The binder covered a surface of short helices and loops near the end of the target chain, where exposed backbone ran alongside leucines, a proline and a nearby phenylalanine. The target was an AMP-binding enzyme C-terminal domain-containing protein from Candidatus Fonsibacter lacus.

Target sequence: MPGVWVHGDLTSKTKHGGVIIHGRSDATLNISGVRIGTGEIYSALDGVAEISGALVIAQPRQGDQRIALFLISTKESQEFADEIKALIRKKTSPRHVPGAIYFVSDLPRTFNGKLAEVAVTDLANKRPVRNLASLANPESLTDIEKWLTTS

Starting minibinder, 93 residues: GEEEIRRALLRAMARKLNEELGMDLDEDDPYELLPEENQVFAPFTLRGQLYFSLRAIFPHRIDGRDYEVHVNAVGPSDPPEDIEVAIYLEDLN

Backbone model:
């Protein structure tokens, strides 16, 4: 069951089997010439009770790109990250498996509740993050940037 | 310090609300429609630069319809010259 994130709500709802985030992108990433649907990755996470937020981008790395997955989760261990990678591989394909999983306390959103994947992608590509004022929670970008610069 | 950037954000916010929504706020004292308890003022760091955001949410009637106005002003702490302001209108339920 897809998640619903009410504007101004500080927490995601999770039912048994998970409530997946309203406003998520169904975009196409191009990873080393392979088209990867972000919606397929988000759908693979449906039903994971520990996860209350997810954001996927293409992260530049060493002249190429990898999938980076940011999670709000009650479990933040490497063991859990490995479980998530295995789950995504099983429900989709080896090509959908994130090269990095980062745990964060919050994810950036616009005022209408849409995930700000473009803002995170701009950070990852070292482009200016324009329209910071359009984000309801721009402070969430601080930890995201920290992850993107330390990997 | 923080009081200076907060006042600059408030002034920019009031100016933008006047420009876009026709509100008649006093840019030097906008508290009548933007009471402090309805504001969220928060620091954050991005690319080594300290920023502050000032967010306000309040009801406002425009052309006979009721809206929840969301306004956010964001700018660097020193100098507070490149302040961005965004307004989002949501129909009240």
């Amino acid at each position: 069951m897809p998640g619903v994130w009410v504007h101004g709500d500080l927490t995601s709802k999770t039912k048994h089997g998970g409530v997946i985030i309203h406003g998520r992108s169904d975009a196409t990433l191009n990873i080393s010439g392979v088209r990867i649907g972000t919606g397929e990755i988000y759908s693979a996470l449906d039903g994971v009770a520990e996860i209350s937020g997810a954001l996927v981008i293409a992260q530049p790395r060493q002249g190429d790109q990898r999938i980076a997955l940011f999670l709000i989760s009650t479990k933040e261990s490497q063991e859990f990250a490995d479980e998530i990678k295995a789950l995504i591989r099983k429900k989709t394909s080896p090509r959908h498996v994130p090269g990095a999983i980062y745990f964060v306390s919050d994810l950036p959103r616009t005022f209408n509740g849409k995930l700000a994947e473009v803002a995170v992608t701009d950070l990852a590509n070292k482009r200016p993050v324009r329209n910071l004022a359009s984000l309801a929670n721009p402070e969430s970008l601080t930890d995201i940037e920290k992850w993107l610069t330390t990997s | 310090g923080e009081e200076e950037i907060r006042r600059a954000l408030l002034r920019a916010m009031a100016r933008k609300l006047n420009e876009e929504l026709g509100m008649d706020l006093d840019e030097d004292d906008p508290y009548e429609l933007l009471p402090e308890e309805n504001q969220v003022f928060a620091p954050f760091t991005l690319r080594g630069q300290l920023y502050f955001s000032l967010r306000a949410i309040f009801p406002h009637r425009i052309d006979g319809r009721d809206y929840e106005v969301h306004v956010n002003a964001v700018g660097p702490s020193d100098p507070p010259e490149d302040i961005e302001v965004a307004i989002y209108l949501e129909d009240l339920n």

The binder faced this surface with a four-stranded sheet. Each variant was made from the parent, meaning the best design up to that point. All structures and binding outcomes here were computed, and none was measured.

S53M+R55H changed the binder's second strand. Ser53 had only grazed target Pro138 and Glu139, while Arg55 had formed a salt bridge with Glu139 and a hydrogen bond to the Ala136 backbone. The predicted verdict was essentially unchanged binding, and the parent was kept. Met53 lay against target Pro138 and His55 against Phe111, so new packing may have offset the lost polar contacts.

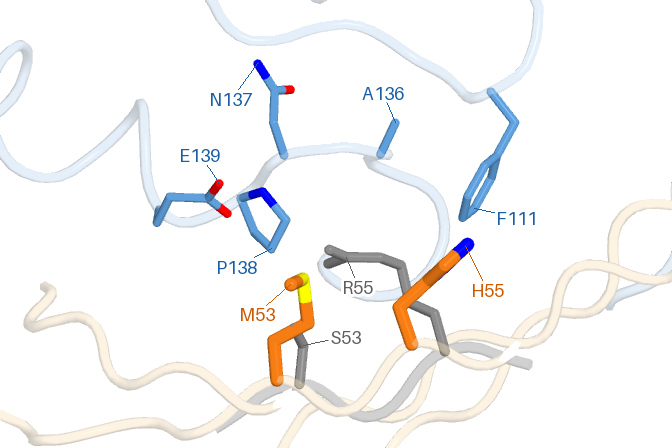
S53M+R55H near target Phe111, Ala136, Pro138 and Glu139, with old side chains gray, new ones orange and target residues blue. Dashes in these pictures mark polar contacts in a single prediction; the description keeps to bonds found in a majority of the models.

V74N+A86Y altered the third and fourth strands, where Val74 had rested on target Leu132 and Ala133, and Ala86 on Ala133. Modelling the pair suggested poorer binding, and it was dropped. Asn74 hydrogen-bonded to the target's Leu132 backbone, and Tyr86 reached Gly3, Phe111, Ala133 and Ser134. Losing valine's nonpolar contact may have outweighed these additions, though the tyrosine's bulk could also have contributed.

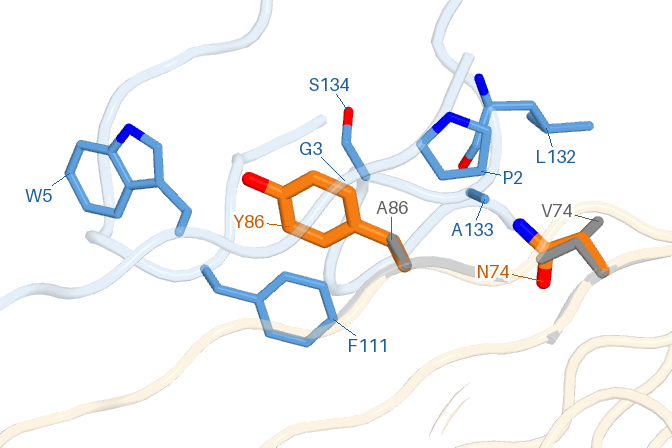
V74N+A86Y near target Gly3, Phe111 and Leu132 to Ser134, with the parent overlaid on the new pose.

V74T replaced the same valine alone, at its contact with target Leu132 and Ala133. Under this variant, interaction was predicted to be strongly disfavoured, and the parent stayed. Thr74 only brushed those residues, and binder Leu46 lost contact with target Leu141. Threonine has nearly valine's shape but trades a methyl for a hydroxyl, which suggested that this spot needed a nonpolar surface.

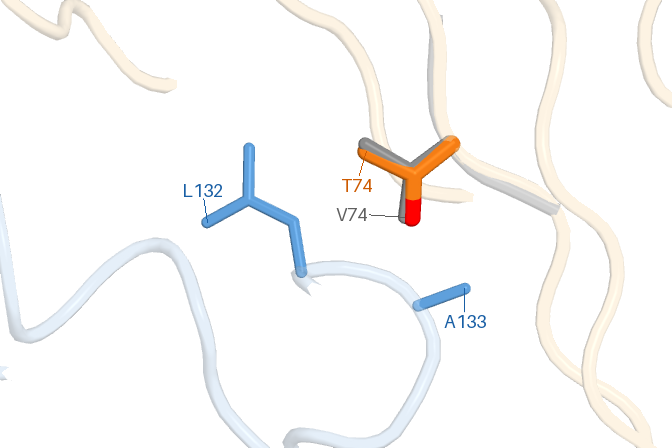
V74T beside target Leu132 and Ala133, with the parent overlaid on the new pose.

R47Q lay in the loop after the first strand. Arg47 had leaned on target Lys126, hydrogen-bonded to the Arg127 backbone, and bonded through its own backbone to Glu145. The computed verdict was improved binding, and this variant became the parent. Gln47 kept those bonds, added one to the target's Val129 backbone and settled against Leu123. Binder Glu84 also gained a bond to the backbone of target Asn131. The shorter amide, able to both donate and accept hydrogen bonds, probably matched the exposed loop backbone better.

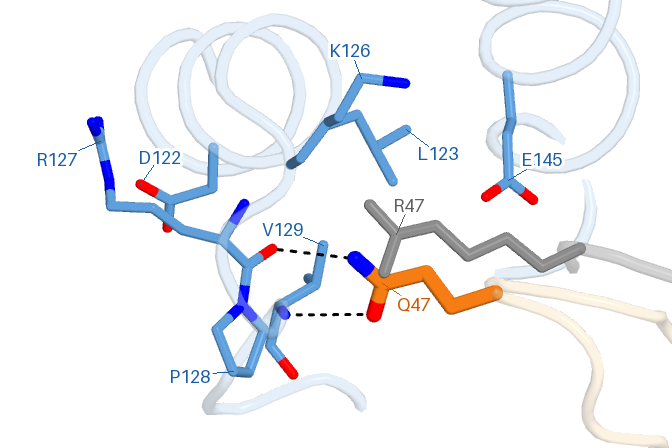
R47Q among target Leu123, Lys126, Arg127, Val129 and Glu145.

N72Q+A86N involved the third and fourth strands. Asn72 had touched target Phe111 and Ala133 and bonded to the backbones of Ala133 and Leu135, while Ala86 had touched Ala133. Evaluating the pair predicted better binding, and both replacements were carried forward. In a shifted pose, Gln72 kept the backbone bonds and lay against target Phe111 and Pro138, Asn86 met Ala133 and Ser134, and binder Phe44 gained contact with Leu132. Broader packing plausibly helped, but neither replacement could be credited alone.

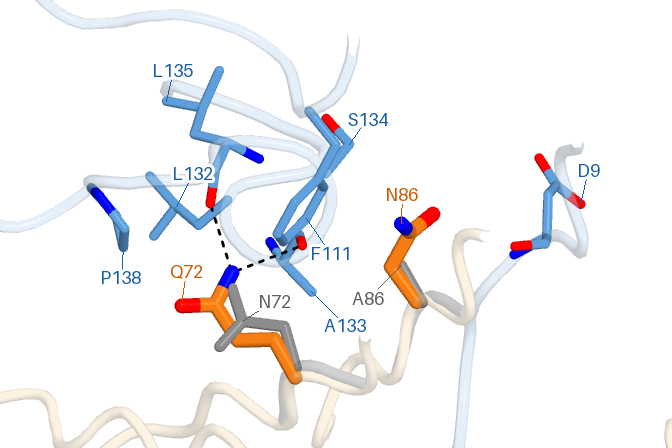
N72Q+A86N near target Phe111, Ala133 to Leu135 and Pro138, with the parent overlaid on the new pose.

E19R+P30V changed the binder's first helix and a loop, at positions with no lasting target contact. Under this variant, interaction was predicted to be about the same, so it was not kept. The pose shifted, but neither new residue engaged the target.

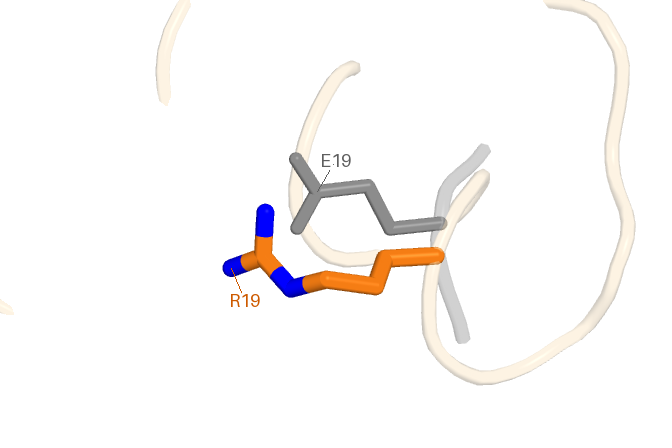
E19R, with no target residue near enough to draw.

E81D shortened a binder loop residue that had made no consistent contact with the target. The modelled verdict was unchanged binding, and the parent remained. Asp81 likewise stayed clear, as might be expected of a conservative replacement outside the interface.

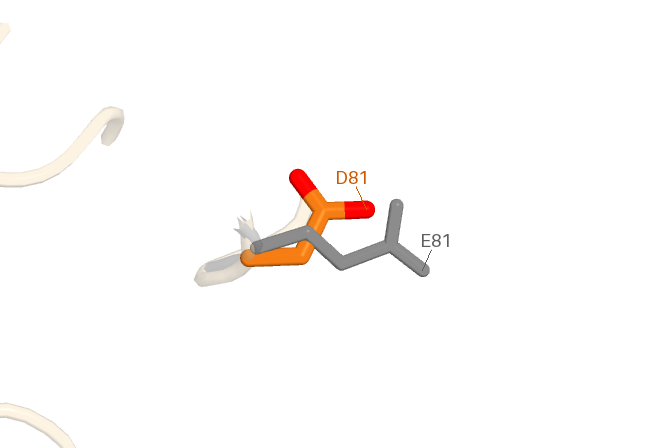
E81D, with the parent overlaid on the new pose and no target residue within drawing range.

T45R+E81D paired that loop replacement with one in the first strand, where the Thr45 backbone had hydrogen-bonded to target Thr142. Modelling suggested unchanged binding, and neither was adopted. Arg45 kept the bond, and Asp81 just grazed target Gly3. A contact made through the backbone probably depended little on the side chain.

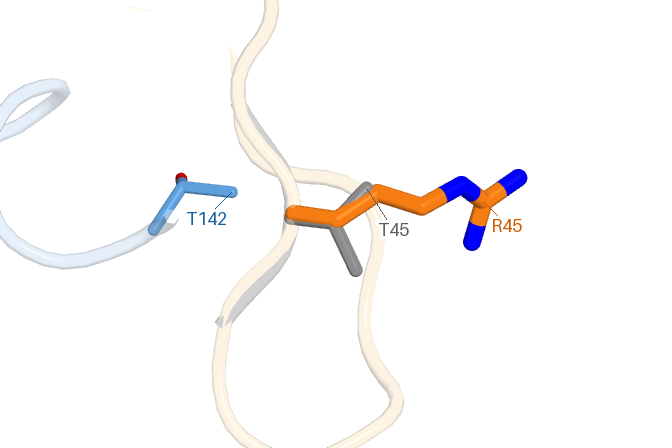
T45R beside target Thr142.

E81D+Y88H combined the loop replacement with one in the fourth strand, where Tyr88 had lain against target Lys13, Phe111 and Asn112. Under this variant, predicted interaction was largely unaffected, and the parent stood. The pose moved, His88 kept only Phe111, and Asp81 made no stable contact. Binder Asn86 also reached Phe111, perhaps making up for some lost packing.

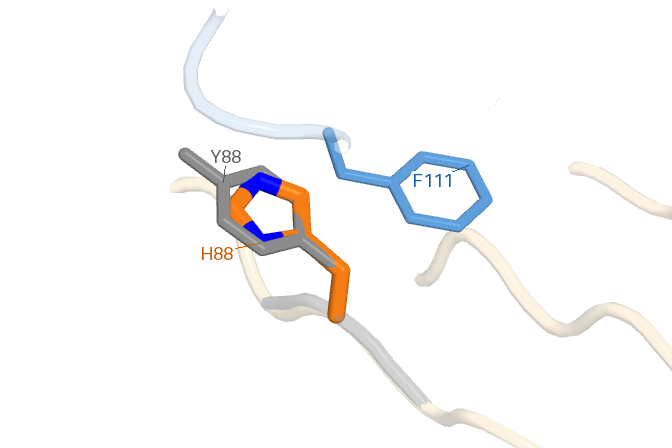
Y88H beside target Phe111, with the parent overlaid on the new pose.

L46Y enlarged a first-strand residue that had nestled among target Leu123, Val129, Leu132, Leu141 and Glu145. The predicted verdict was reduced binding, and leucine was retained. Tyr46 kept the hydrophobic neighbours and bonded to the Val129 backbone, but binder Gln47 lost its contact with Leu123 and its bonds to Arg127 and Val129. The larger ring seemed to gain its hydrogen bond at its neighbour's expense.

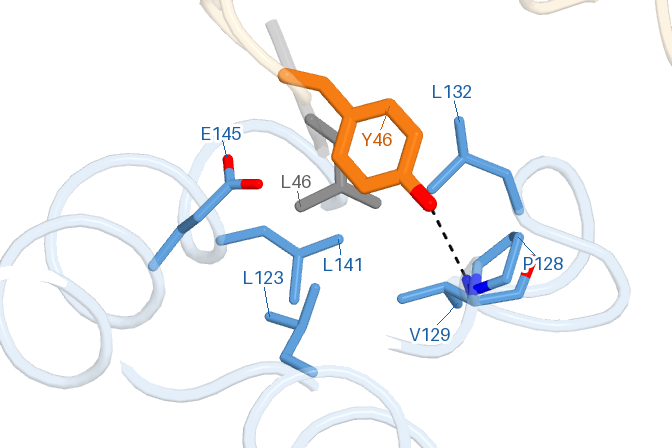
L46Y among target Leu123, Val129, Leu132, Leu141 and Glu145.

E68R+Y88H replaced third-strand Glu68, which had no regular target partner, and Tyr88, which had touched target Lys13, Phe111 and Asn112. The calculation suggested unchanged binding, so the parent was kept. In a shifted pose, Arg68 remained unengaged and His88 met only Phe111. The charge reversal was probably too far from the target to matter.

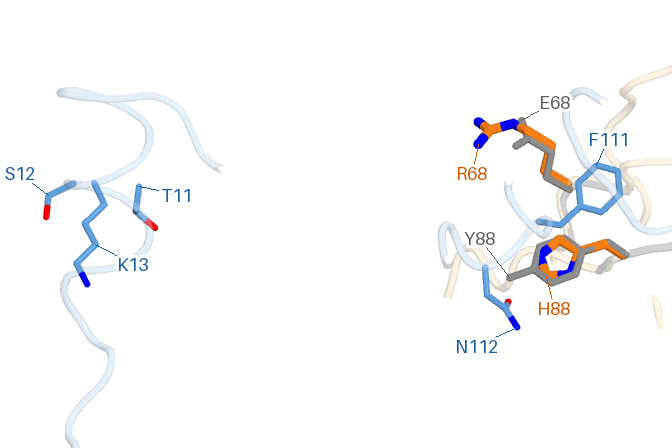
E68R+Y88H with target Thr11 to Lys13, Phe111 and Asn112.

Y88H alone replaced the tyrosine that had spanned target Lys13, Phe111 and Asn112. Under this variant, interaction was again predicted to be little affected, and Tyr88 stayed. The pose shifted and His88 held only Phe111, suggesting that a smaller ring sufficed and that the Lys13 and Asn112 contacts added little.

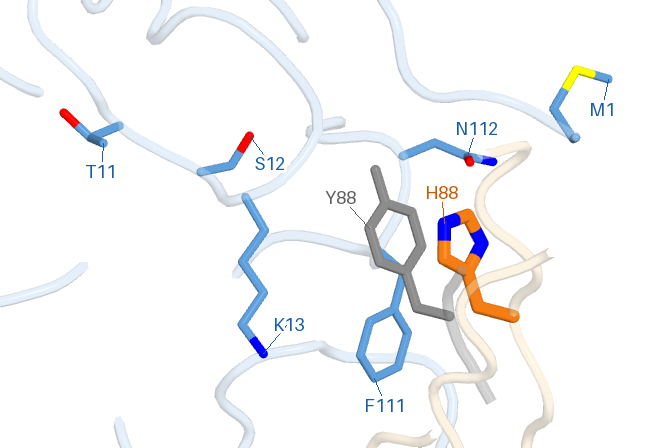
Y88H near target Lys13, Phe111 and Asn112.

I83F+Y88L changed the fourth strand at Ile83, which had made no persistent target contact, and at Tyr88, beside target Lys13, Phe111 and Asn112. The computed verdict was reduced binding, and the pair was discarded. Phe83 stayed off the target, Leu88 touched target Trp5 and Phe111, and binder His70 lost its contact with Phe111. Since histidine had been tolerated at 88, losing the ring may have mattered, but an effect of Phe83 on the binder's own packing could not be excluded.

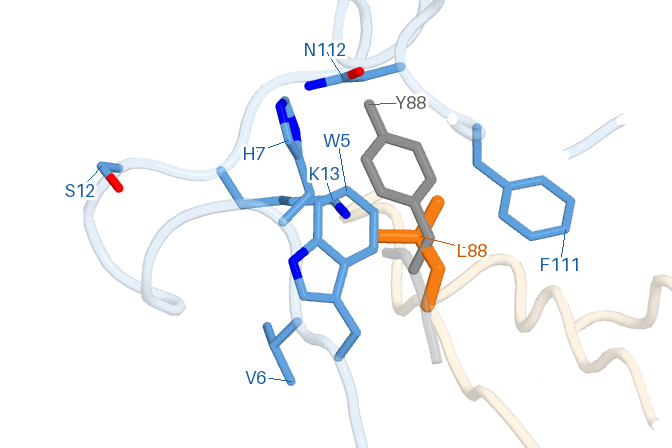
Y88L near target Trp5, Lys13, Phe111 and Asn112.

F44K replaced the first-strand ring that had rested on target Leu132, Pro138 and Glu139. Modelling suggested far poorer binding, and the parent stayed. Lys44 kept only Glu139, and as the pose shifted, binder Thr45, Leu46 and Gln72 lost contacts with target Thr142, Glu145 and Pro138, respectively. Binder Ile87 gained backbone bonds to target Gly3 and Trp5, and binder Glu20 met Val4, without making up the loss. The ring had probably anchored this edge of the sheet.

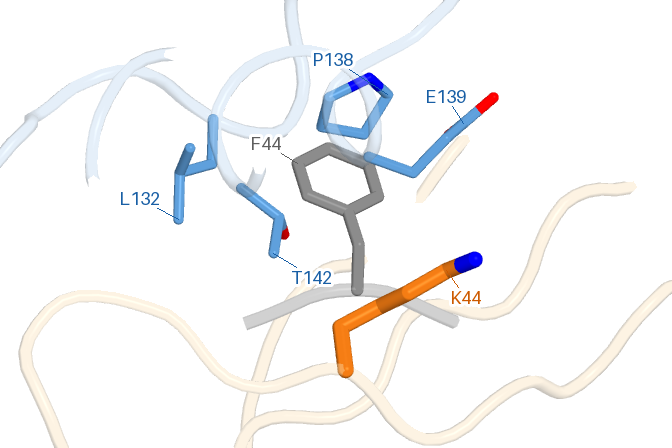
F44K near target Leu132, Pro138, Glu139 and Thr142.

F44N+I87H replaced the same ring, along with fourth-strand Ile87, which had skimmed target Asp9 and Leu10. Under this variant, interaction was predicted to be strongly disfavoured, and it was set aside. Asn44 touched only target Glu139, and His87 found no steady partner. In the shifted pose, binder Gln47 gained packing against target Val129, while Gln72 lost Phe111. The resemblance to F44K pointed to the missing ring, although I87H was never tested alone.

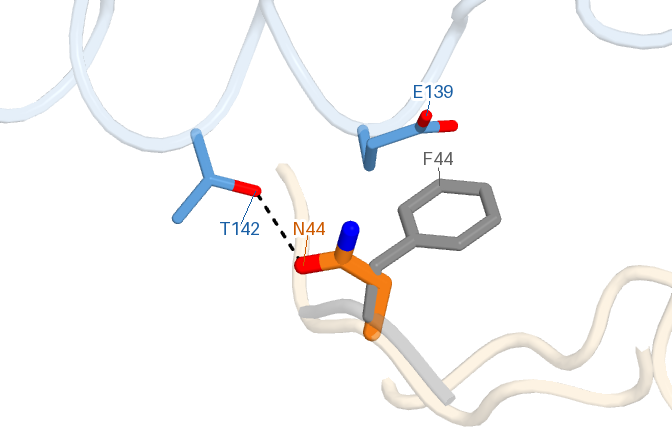
F44N near target Glu139 and Thr142, with the parent overlaid on the new pose.

The best design overall carried R47Q+N72Q+A86N. It was predicted to bind far better than the starting design, and its interface was modelled with confidence.

Final sequence: GEEEIRRALLRAMARKLNEELGMDLDEDDPYELLPEENQVFAPFTLQGQLYFSLRAIFPHRIDGRDYEVHVQAVGPSDPPEDIEVNIYLEDLN

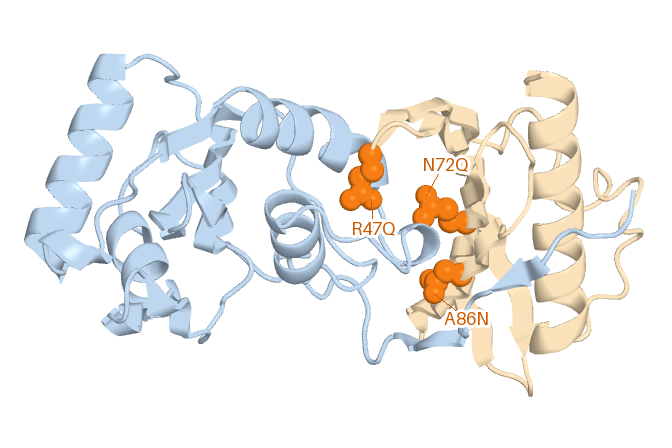
The final complex, with the target pale blue, the binder pale orange and side chains that differ from the start as orange spheres.

The predictions favoured a nonpolar core on the binder: an aromatic ring at 44 against target Leu132 and Pro138, leucine at 46 among the target's leucines, and valine at 74 over Leu132 and Ala133. Around it, they favoured side chains that hydrogen-bonded to exposed target backbone, with glutamine at 47 reaching Arg127 and Val129, and glutamine at 72, introduced together with Asn86, reaching Ala133 and Leu135. Binder Glu84 served similarly along target Asn131 to Ala133, though it was never varied. At 88, either tyrosine or histidine suited target Phe111. The replacements to avoid were polar or charged residues at 44, polar ones at 74, and a bulky ring at 46 that disturbed the hydrogen bonds of Gln47.